Designing a minibinder for CS6 fimbrial subunit B

The starting design is a 92-residue minibinder that lays its second strand along a strand of its target, CS6 fimbrial subunit B from Escherichia coli. Its first strand reaches a target loop, and its first helix rests beside the paired strands. All structures and binding outcomes here are computed, not measured.

Target sequence: GNWQYKSLDVNVNIEQNFIPDIDSAVRIIPVNYDSDPKLNSQLYTVEMTIPAGVSAVKIVPTDSLTSSGQQIGKLVNVNNPDQNMNYYIRKDSGAGKFMAGQKGSFSVKENTSYTFSAIYTGGEYPNSGYSSGTYAGHLTVSFYSN

Starting design: GVTVEYDPKTDEIAVYTNDEEIPDEVFDVTLLAAKALLKNYGIKPGERRAAFSVELYTDENGNDRVFLTADIYELDDDGGEPLARLTADVKL

Predicted complex (target, then binder):
């Protein structure tokens, strides 16, 4: 079959007043792409280990286009900006697993790991499918104390 | 409106909405209120279901408020009377 290699470049912004160098709290794990993504499949996984003192989190695509109450992110091909993969963030288990991009917040336990999935909802691409290259986007994670 | 979901298996609460106009502090206040209601009632993780409802309103002094109701049920209950109805009325 034809192999199309795509890479993801997801910049994570962590919002907390006094932890500017939390570089290990959030990890982005791309899913391998041998072909175009299918509707409702995973583009990437977010692994999150909750820092001490944190009791709730919020996670949204930074440049999301809100439509009918959904926060929809985009991964945009850096060399073909008319090509994009749209997605929402879903909590993988527990409370909030039925969210489909609605804005909100989740209770969490410190020193506990959680996963979230970026779920593909379609995009813009030529009839031949997505071009090779880097698809880039931004994700904001907010940690709340007390 | 605002949805509050409680998962007894994980003892987790999620607060979310389809309405863009609801400000972010509603989620923080509602989340804390929901945690407090369950803690004050004495629910242990995995012990009970809780069904929440949320009303946002403005009081006579112009303060925006959250009225939160939690109906507590046995895990296996599929239509009976709740064991308790808990309420909180919190200023944003």
């Amino acid at each position: 079959g034809n192999w199309q290699y795509k890479s993801l470049d997801v910049n994570v912004n962590i919002e907390q007043n006094f932890i500017p160098d939390i570089d290990s709290a959030v990890r982005i794990i791309p899913v391998n792409y041998d072909s175009d993504p299918k509707l409702n499949s995973q583009l990437y996984t977010v692994e999150m280990t909750i820092p001490a003192g944190v009791s709730a989190v919020k996670i949204v695509p930074t440049d999301s286009l809100t439509s009918s109450g959904q926060q929809i992110g985009k991964l945009v091909n850096v060399n073909n900006p008319d090509q994009n993969m749209n997605y929402y963030i879903r909590k993988d288990s527990g409370a909030g697993k039925f969210m489909a991009g609605q804005k909100g917040s989740f209770s969490v336990k410190e020193n506990t790991s959680y996963t979230f999935s970026a779920i593909y909802t379609g995009g813009e691409y030529p009839n031949s499918g997505y071009s090779s290259g880097t698809y880039a986007g931004h994700l904001t994670v907010s940690f709340y104390s007390n | 409106g605002v949805t509050v979901e409680y998962d007894p298996k994980t003892d987790e609460i999620a607060v979310y909405t389809n309405d863009e106009e609801i400000p972010d502090e509603v989620f923080d206040v509602t989340l804390l209120a929901a945690k407090a209601l369950l803690k004050n009632y004495g629910i242990k993780p995995g012990e009970r279901r809780a069904a929440f409802s949320v009303e946002l309103y403005t009081d006579e002094n112009g303060n925006d408020r959250v009225f939160l109701t939690a109906d507590i049920y046995e895990l296996d209950d599929d239509g009976g009377e709740p064991l308790a109805r808990l309420t909180a009325d919190v200023k944003l």

Binder I13, V15 and T17 form backbone hydrogen bonds with target S107, S105 and K103. Each round mutates the running best, which at first is this design.

1. Q: What happens to predicted affinity with E to W at position 5 and L to K at position 32? A: It falls sharply. Binder E5 lies against target A95 and hydrogen-bonds to the G96 backbone, while binder L32, in the helix, has no stable partner. The variant cannot be placed reliably on the target. Bulky tryptophan may suit that loop poorly, but either mutation could be responsible.

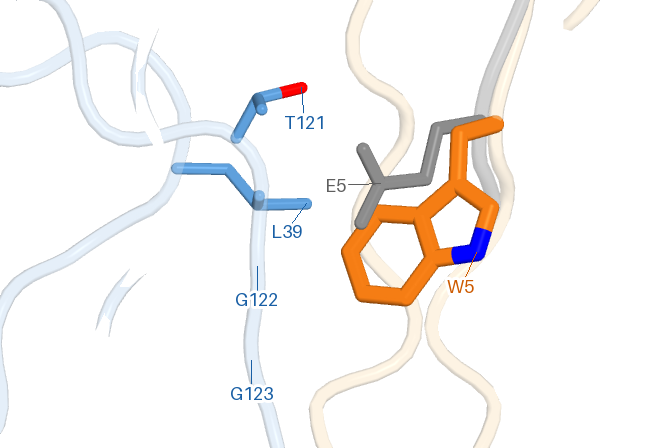
E to W at position 5, with the old side chain gray, the new one orange and target L39, T121, G122 and G123 blue. Each close-up shows one of several predicted models, with close polar atoms joined by dashes; a bond that most other predictions lack is treated as absent in the text.

2. Q: With I to V at position 13, is the binder predicted to hold more tightly than the running best? A: No, about as tightly, so I13 stays. Both residues bond to target S107 through their backbone, which probably explains why a smaller, equally strand-friendly side chain makes little difference.

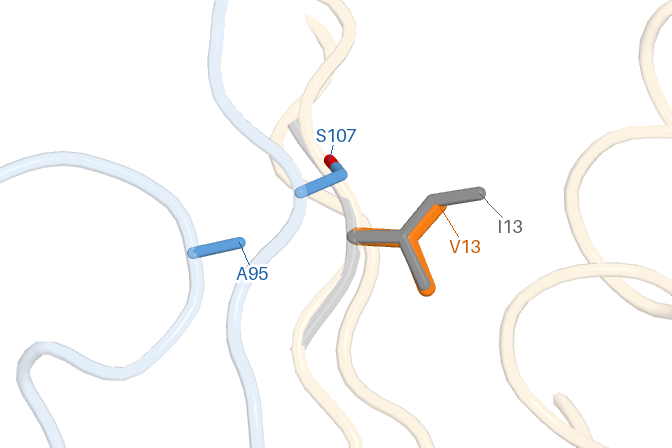
I to V at position 13, with target A95 and S107.

3. Q: Does Y to F at position 16 improve the modelled fit? A: No, predicted binding worsens. Either ring rests against target M99 and Q102, and no hydrogen bond to the target is seen for the tyrosine hydroxyl. Binder E20 loses a backbone bond to target K103, but the contacts offer no clear cause.

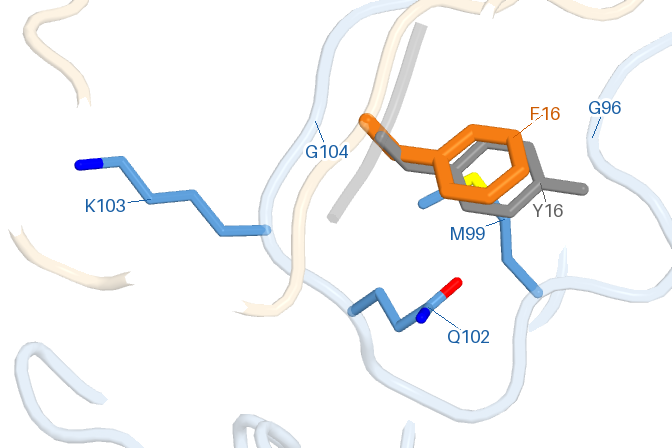
Y to F at position 16, with target M99 and Q102.

4. Q: True or false: D to Q at position 24 changes predicted binding very little. A: False; it deteriorates. Binder D24, in a loop, forms a salt bridge with target K58, whereas neutral glutamine only leans on it. A negative charge probably suits this region, where target K103 also lies.

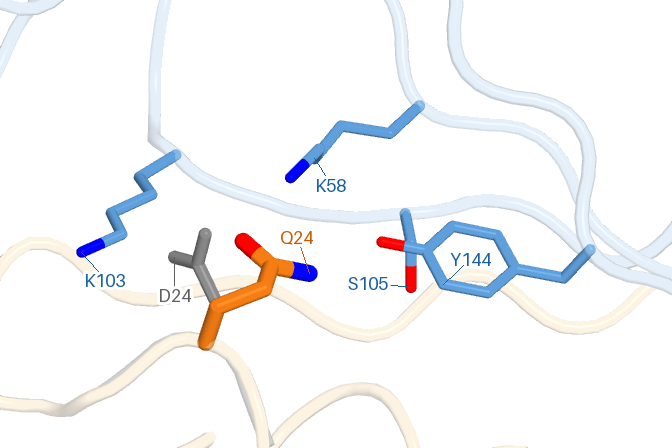
D to Q at position 24, with target K58 and K103.

5. Q: Has predicted binding improved after E to D at position 5, T to D at position 10 and N to D at position 18? A: No, it is on a par, and none is kept. The shorter binder D5 still reaches target A95 and G96. In the binder's loops, D10 gains a backbone bond to target K109 while D18 loses one to target G69, so the effects may cancel.

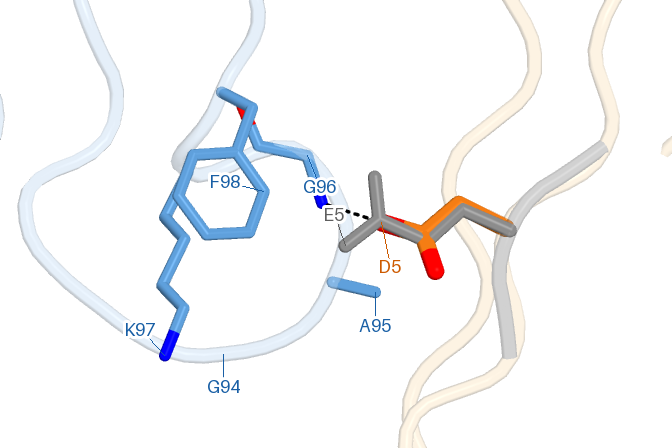
E to D at position 5, with target A95 and G96.

6. Q: How does predicted affinity respond to L to M at position 32? A: It rises slightly, making this the running best. Neither side chain holds a lasting target contact here. Binder N18 gains contact with target Q102 and binder D24 loses its bridge to target K58, leaving the small gain unexplained.

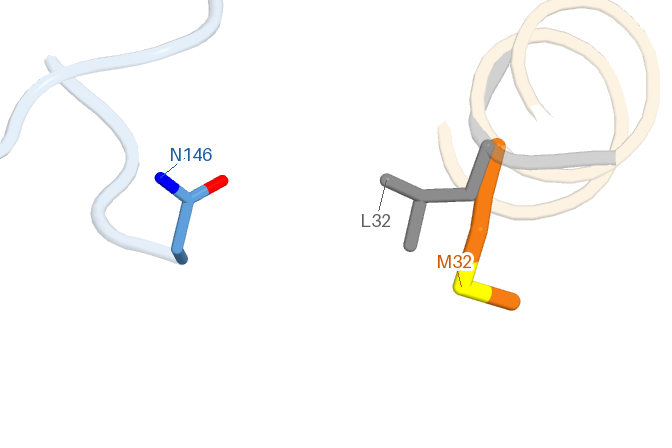
L to M at position 32, with target N146.

7. Q: Is tighter binding predicted with E to D at position 5, I to F at position 13, F to L at position 27 and T to S at position 87? A: No, it is much the same, and the running best stands. Binder D5 keeps the loop contacts, and F13 adds packing against target S107. Binder L27 retains target K103 but gives up G104, while binder position 87 stays out of contact.

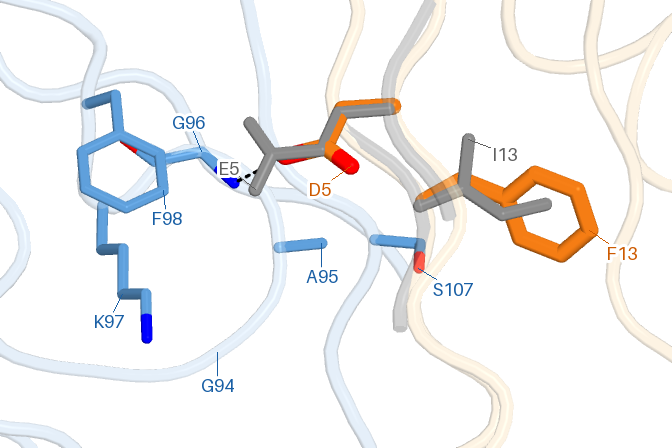
I to F at position 13 and E to D at position 5, with target A95, G96 and S107.

8. Q: Does A to D at position 14 improve complementarity? A: No, predicted binding worsens greatly. The methyl group of binder A14 nestles against target A95 and F106, and with aspartate no dependable binding arrangement emerges. A larger, charged group probably cannot be buried in this nonpolar spot amid the paired strands.

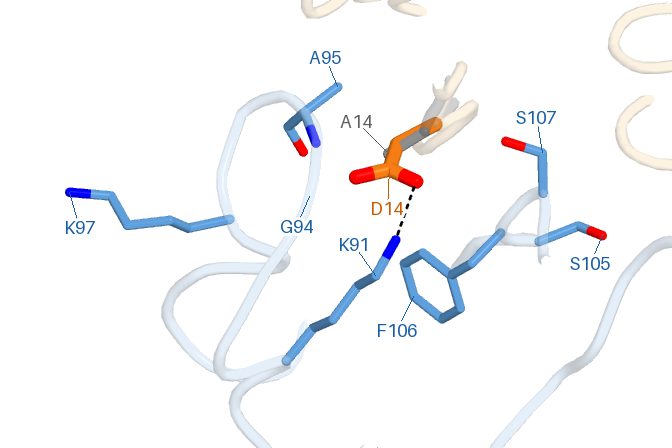
A to D at position 14, with target A95 and F106.

9. Q: True or false: I to F at position 13, alone, leaves predicted binding nearly unchanged. A: False; it gets worse. The backbone bonds to target S107 persist and the ring adds packing there, so the contacts do not explain the decline. More contact need not mean a better design.

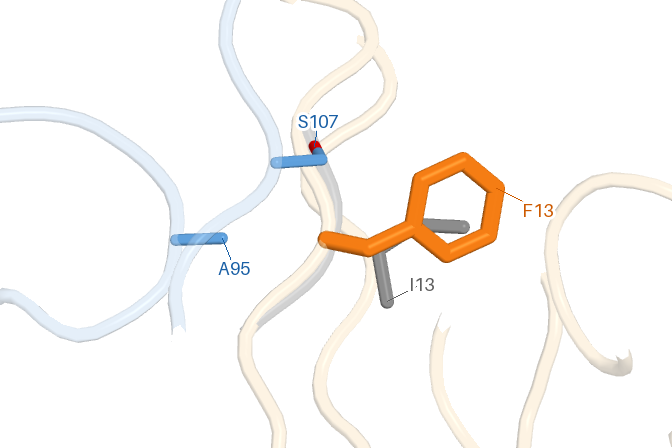
I to F at position 13, with target A95 and S107.

10. Q: Compared with the running best, do K to E at position 9 and K to M at position 35 improve predicted binding? A: Yes, and both are carried forward. Binder K35 only grazes target S55 and S107, whereas M35 settles against S107. Along the same helix, binder L31 now meets target S105, and binder M32 meets target Y144. An uncharged side chain may seat the helix better, though position 9 could contribute without touching the target.

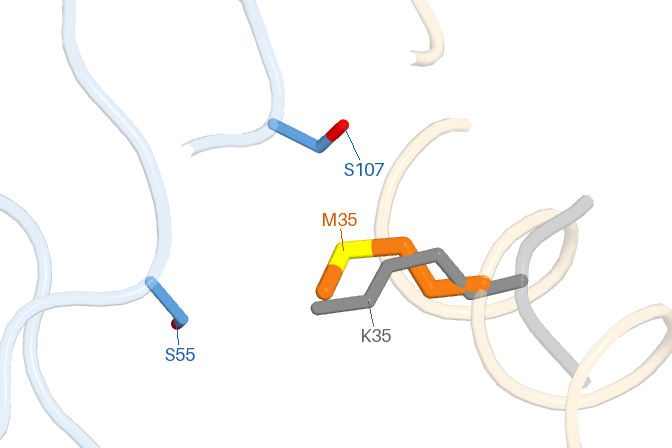
K to M at position 35, with target S55 and S107.

11. Q: What happens to predicted affinity with E to N at position 21, F to P at position 27 and E to A at position 74? A: It falls steeply, and the modelled placement becomes uncertain. Of the original binder residues, only F27 touches the target, at K103. Proline restricts the backbone, but this round cannot assign blame to any one mutation.

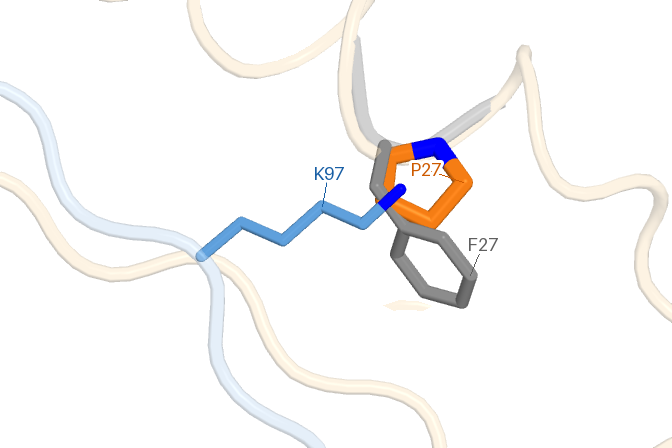
F to P at position 27, with target K97.

12. Q: Is the variant with E to A at position 25 and M to R at position 35 expected to bind more tightly? A: No, slightly less tightly. Binder position 25 has no stable partner either way. Arginine merely brushes target S107, and binder M32 loses target Y144, consistent with a preference for methionine over a positive charge at position 35.

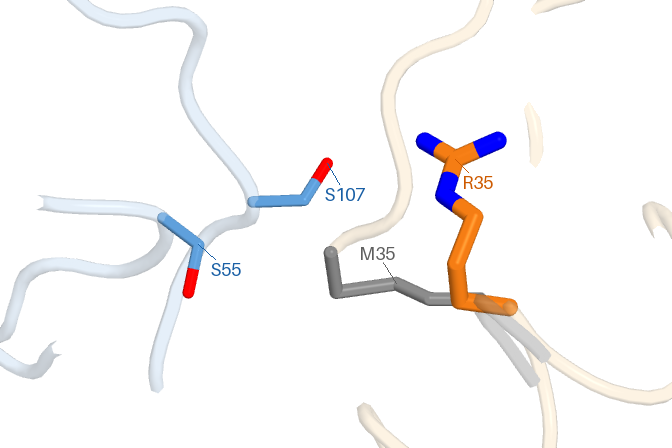
M to R at position 35, with target S55 and S107.

13. Q: Do E to A at position 25, F to P at position 27 and A to E at position 51 improve the interface? A: Yes, predicted binding improves, and all three join the running best. Binder P27 sits against target G104 instead of K103, and binder D28 gains a hydrogen bond to target S105. Positions 25 and 51 remain outside the interface. Proline is often tolerated near a helix's start, and its opposite showing in round 11 suggests that the accompanying mutations matter.

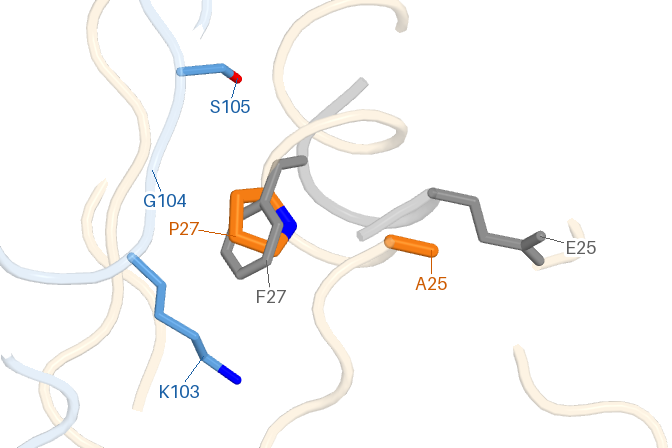
F to P at position 27 and E to A at position 25, with target K103, G104 and S105.

14. Q: True or false: E to D at position 5, I to V at position 13 and Y to S at position 16 change predicted binding very little. A: True, and none is adopted. Binder D5 and V13 preserve the hydrogen bonds to target G96 and S107. Binder S16 still touches target M99 and Q102 and adds a hydrogen bond to Q102, perhaps compensating for the missing ring.

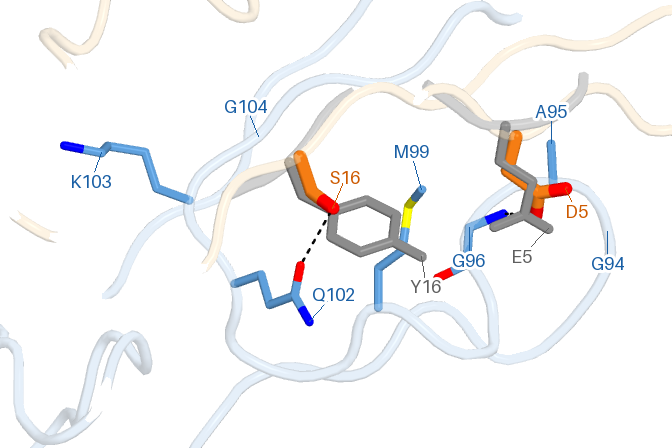
Y to S at position 16 and E to D at position 5, with target G96, M99 and Q102.

15. Q: Has predicted binding improved after Y to E at position 16, E to R at position 21 and E to A at position 74? A: No, it has declined. Only position 16 contacts the target, where glutamate keeps M99 and Q102 and adds F106. A charge beside nonpolar side chains may be costly, although this mutation is not tested alone.

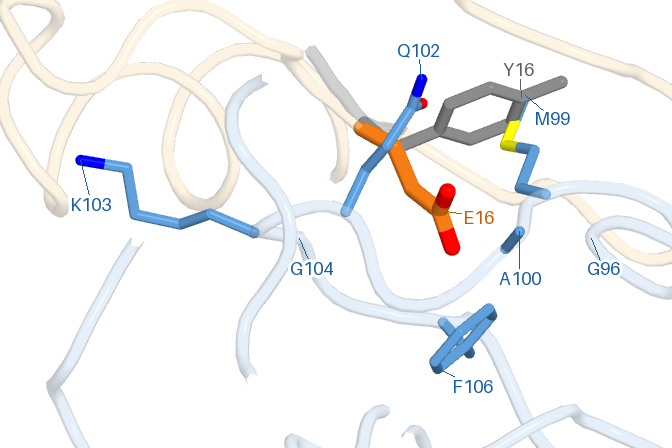
Y to E at position 16, with target M99, Q102 and F106.

16. Q: What becomes of predicted affinity with P to T at position 27, I to L at position 43, E to A at position 51 and N to D at position 61? A: It holds steady, and the running best is retained. Binder T27 only skims target G104 and S105, and the other three lie outside the interface. Binder D28 loses its bond to target S105, possibly offset by binder D24 bridging to target K58 again.

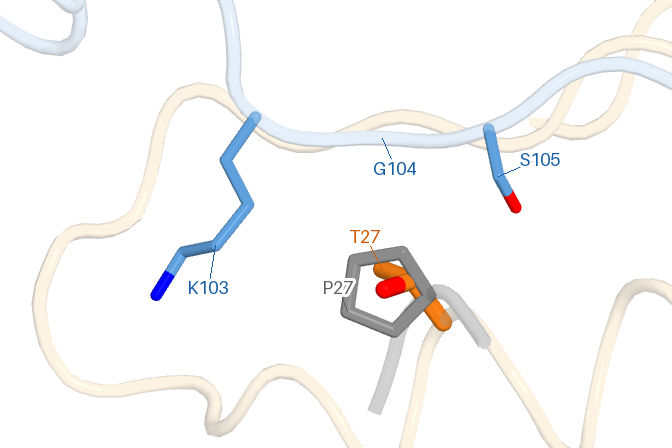
P to T at position 27, with target G104 and S105.

17. Q: Is binding predicted to tighten with N to K at position 40, R to E at position 48, F to Y at position 67 and E to A at position 74? A: Yes, slightly, and all four are kept. None has a persistent target contact before or after, so any benefit is presumably indirect.

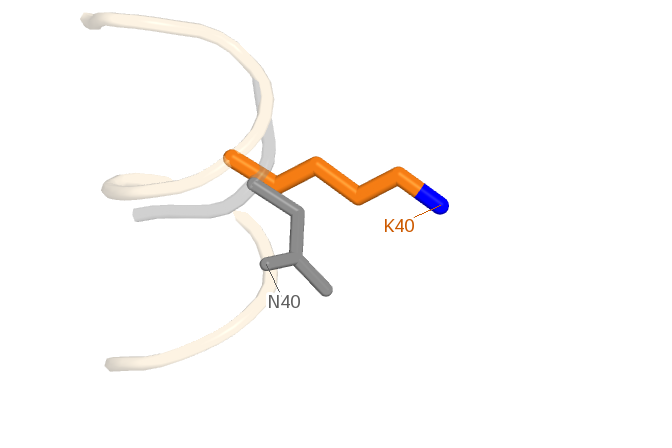
N to K at position 40, with no target residue near enough to draw.

The round 17 design is the overall best, with predicted binding far better than at the start: GVTVEYDPETDEIAVYTNDEEIPDAVPDVTLMAAMALLKKYGIKPGEERAEFSVELYTDENGNDRVYLTADIYALDDDGGEPLARLTADVKL

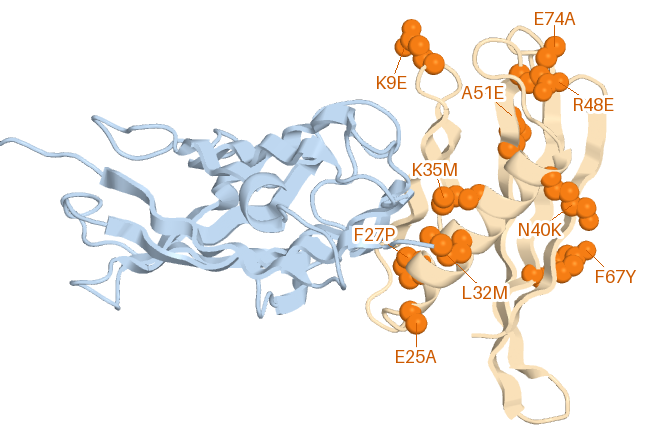
The final complex, with the target pale blue, the binder pale orange and side chains that differ from the start as orange spheres.

The predictions favor a binder strand paired with target S107, S105 and K103 through the backbone of positions 13, 15 and 17. Isoleucine or valine suits position 13, and small, nonpolar alanine suits position 14. Tyrosine serves at position 16, with serine apparently tolerated. Acidic residues flank the strand: binder position 5 bonds to target G96, and binder E12, D24 and D28 finish paired with target K91, K103 and K58.

Along the helix, the favored design sets nonpolar binder L31, M32 and M35 against target S105 to S107 and Y144, while position 27 accepts several side chains, depending on context. The predictions argue most clearly against aspartate at position 14. They also disfavor phenylalanine at 13 or 16, glutamine at 24 and, less certainly, tryptophan at 5, glutamate at 16 or a positive charge at 35.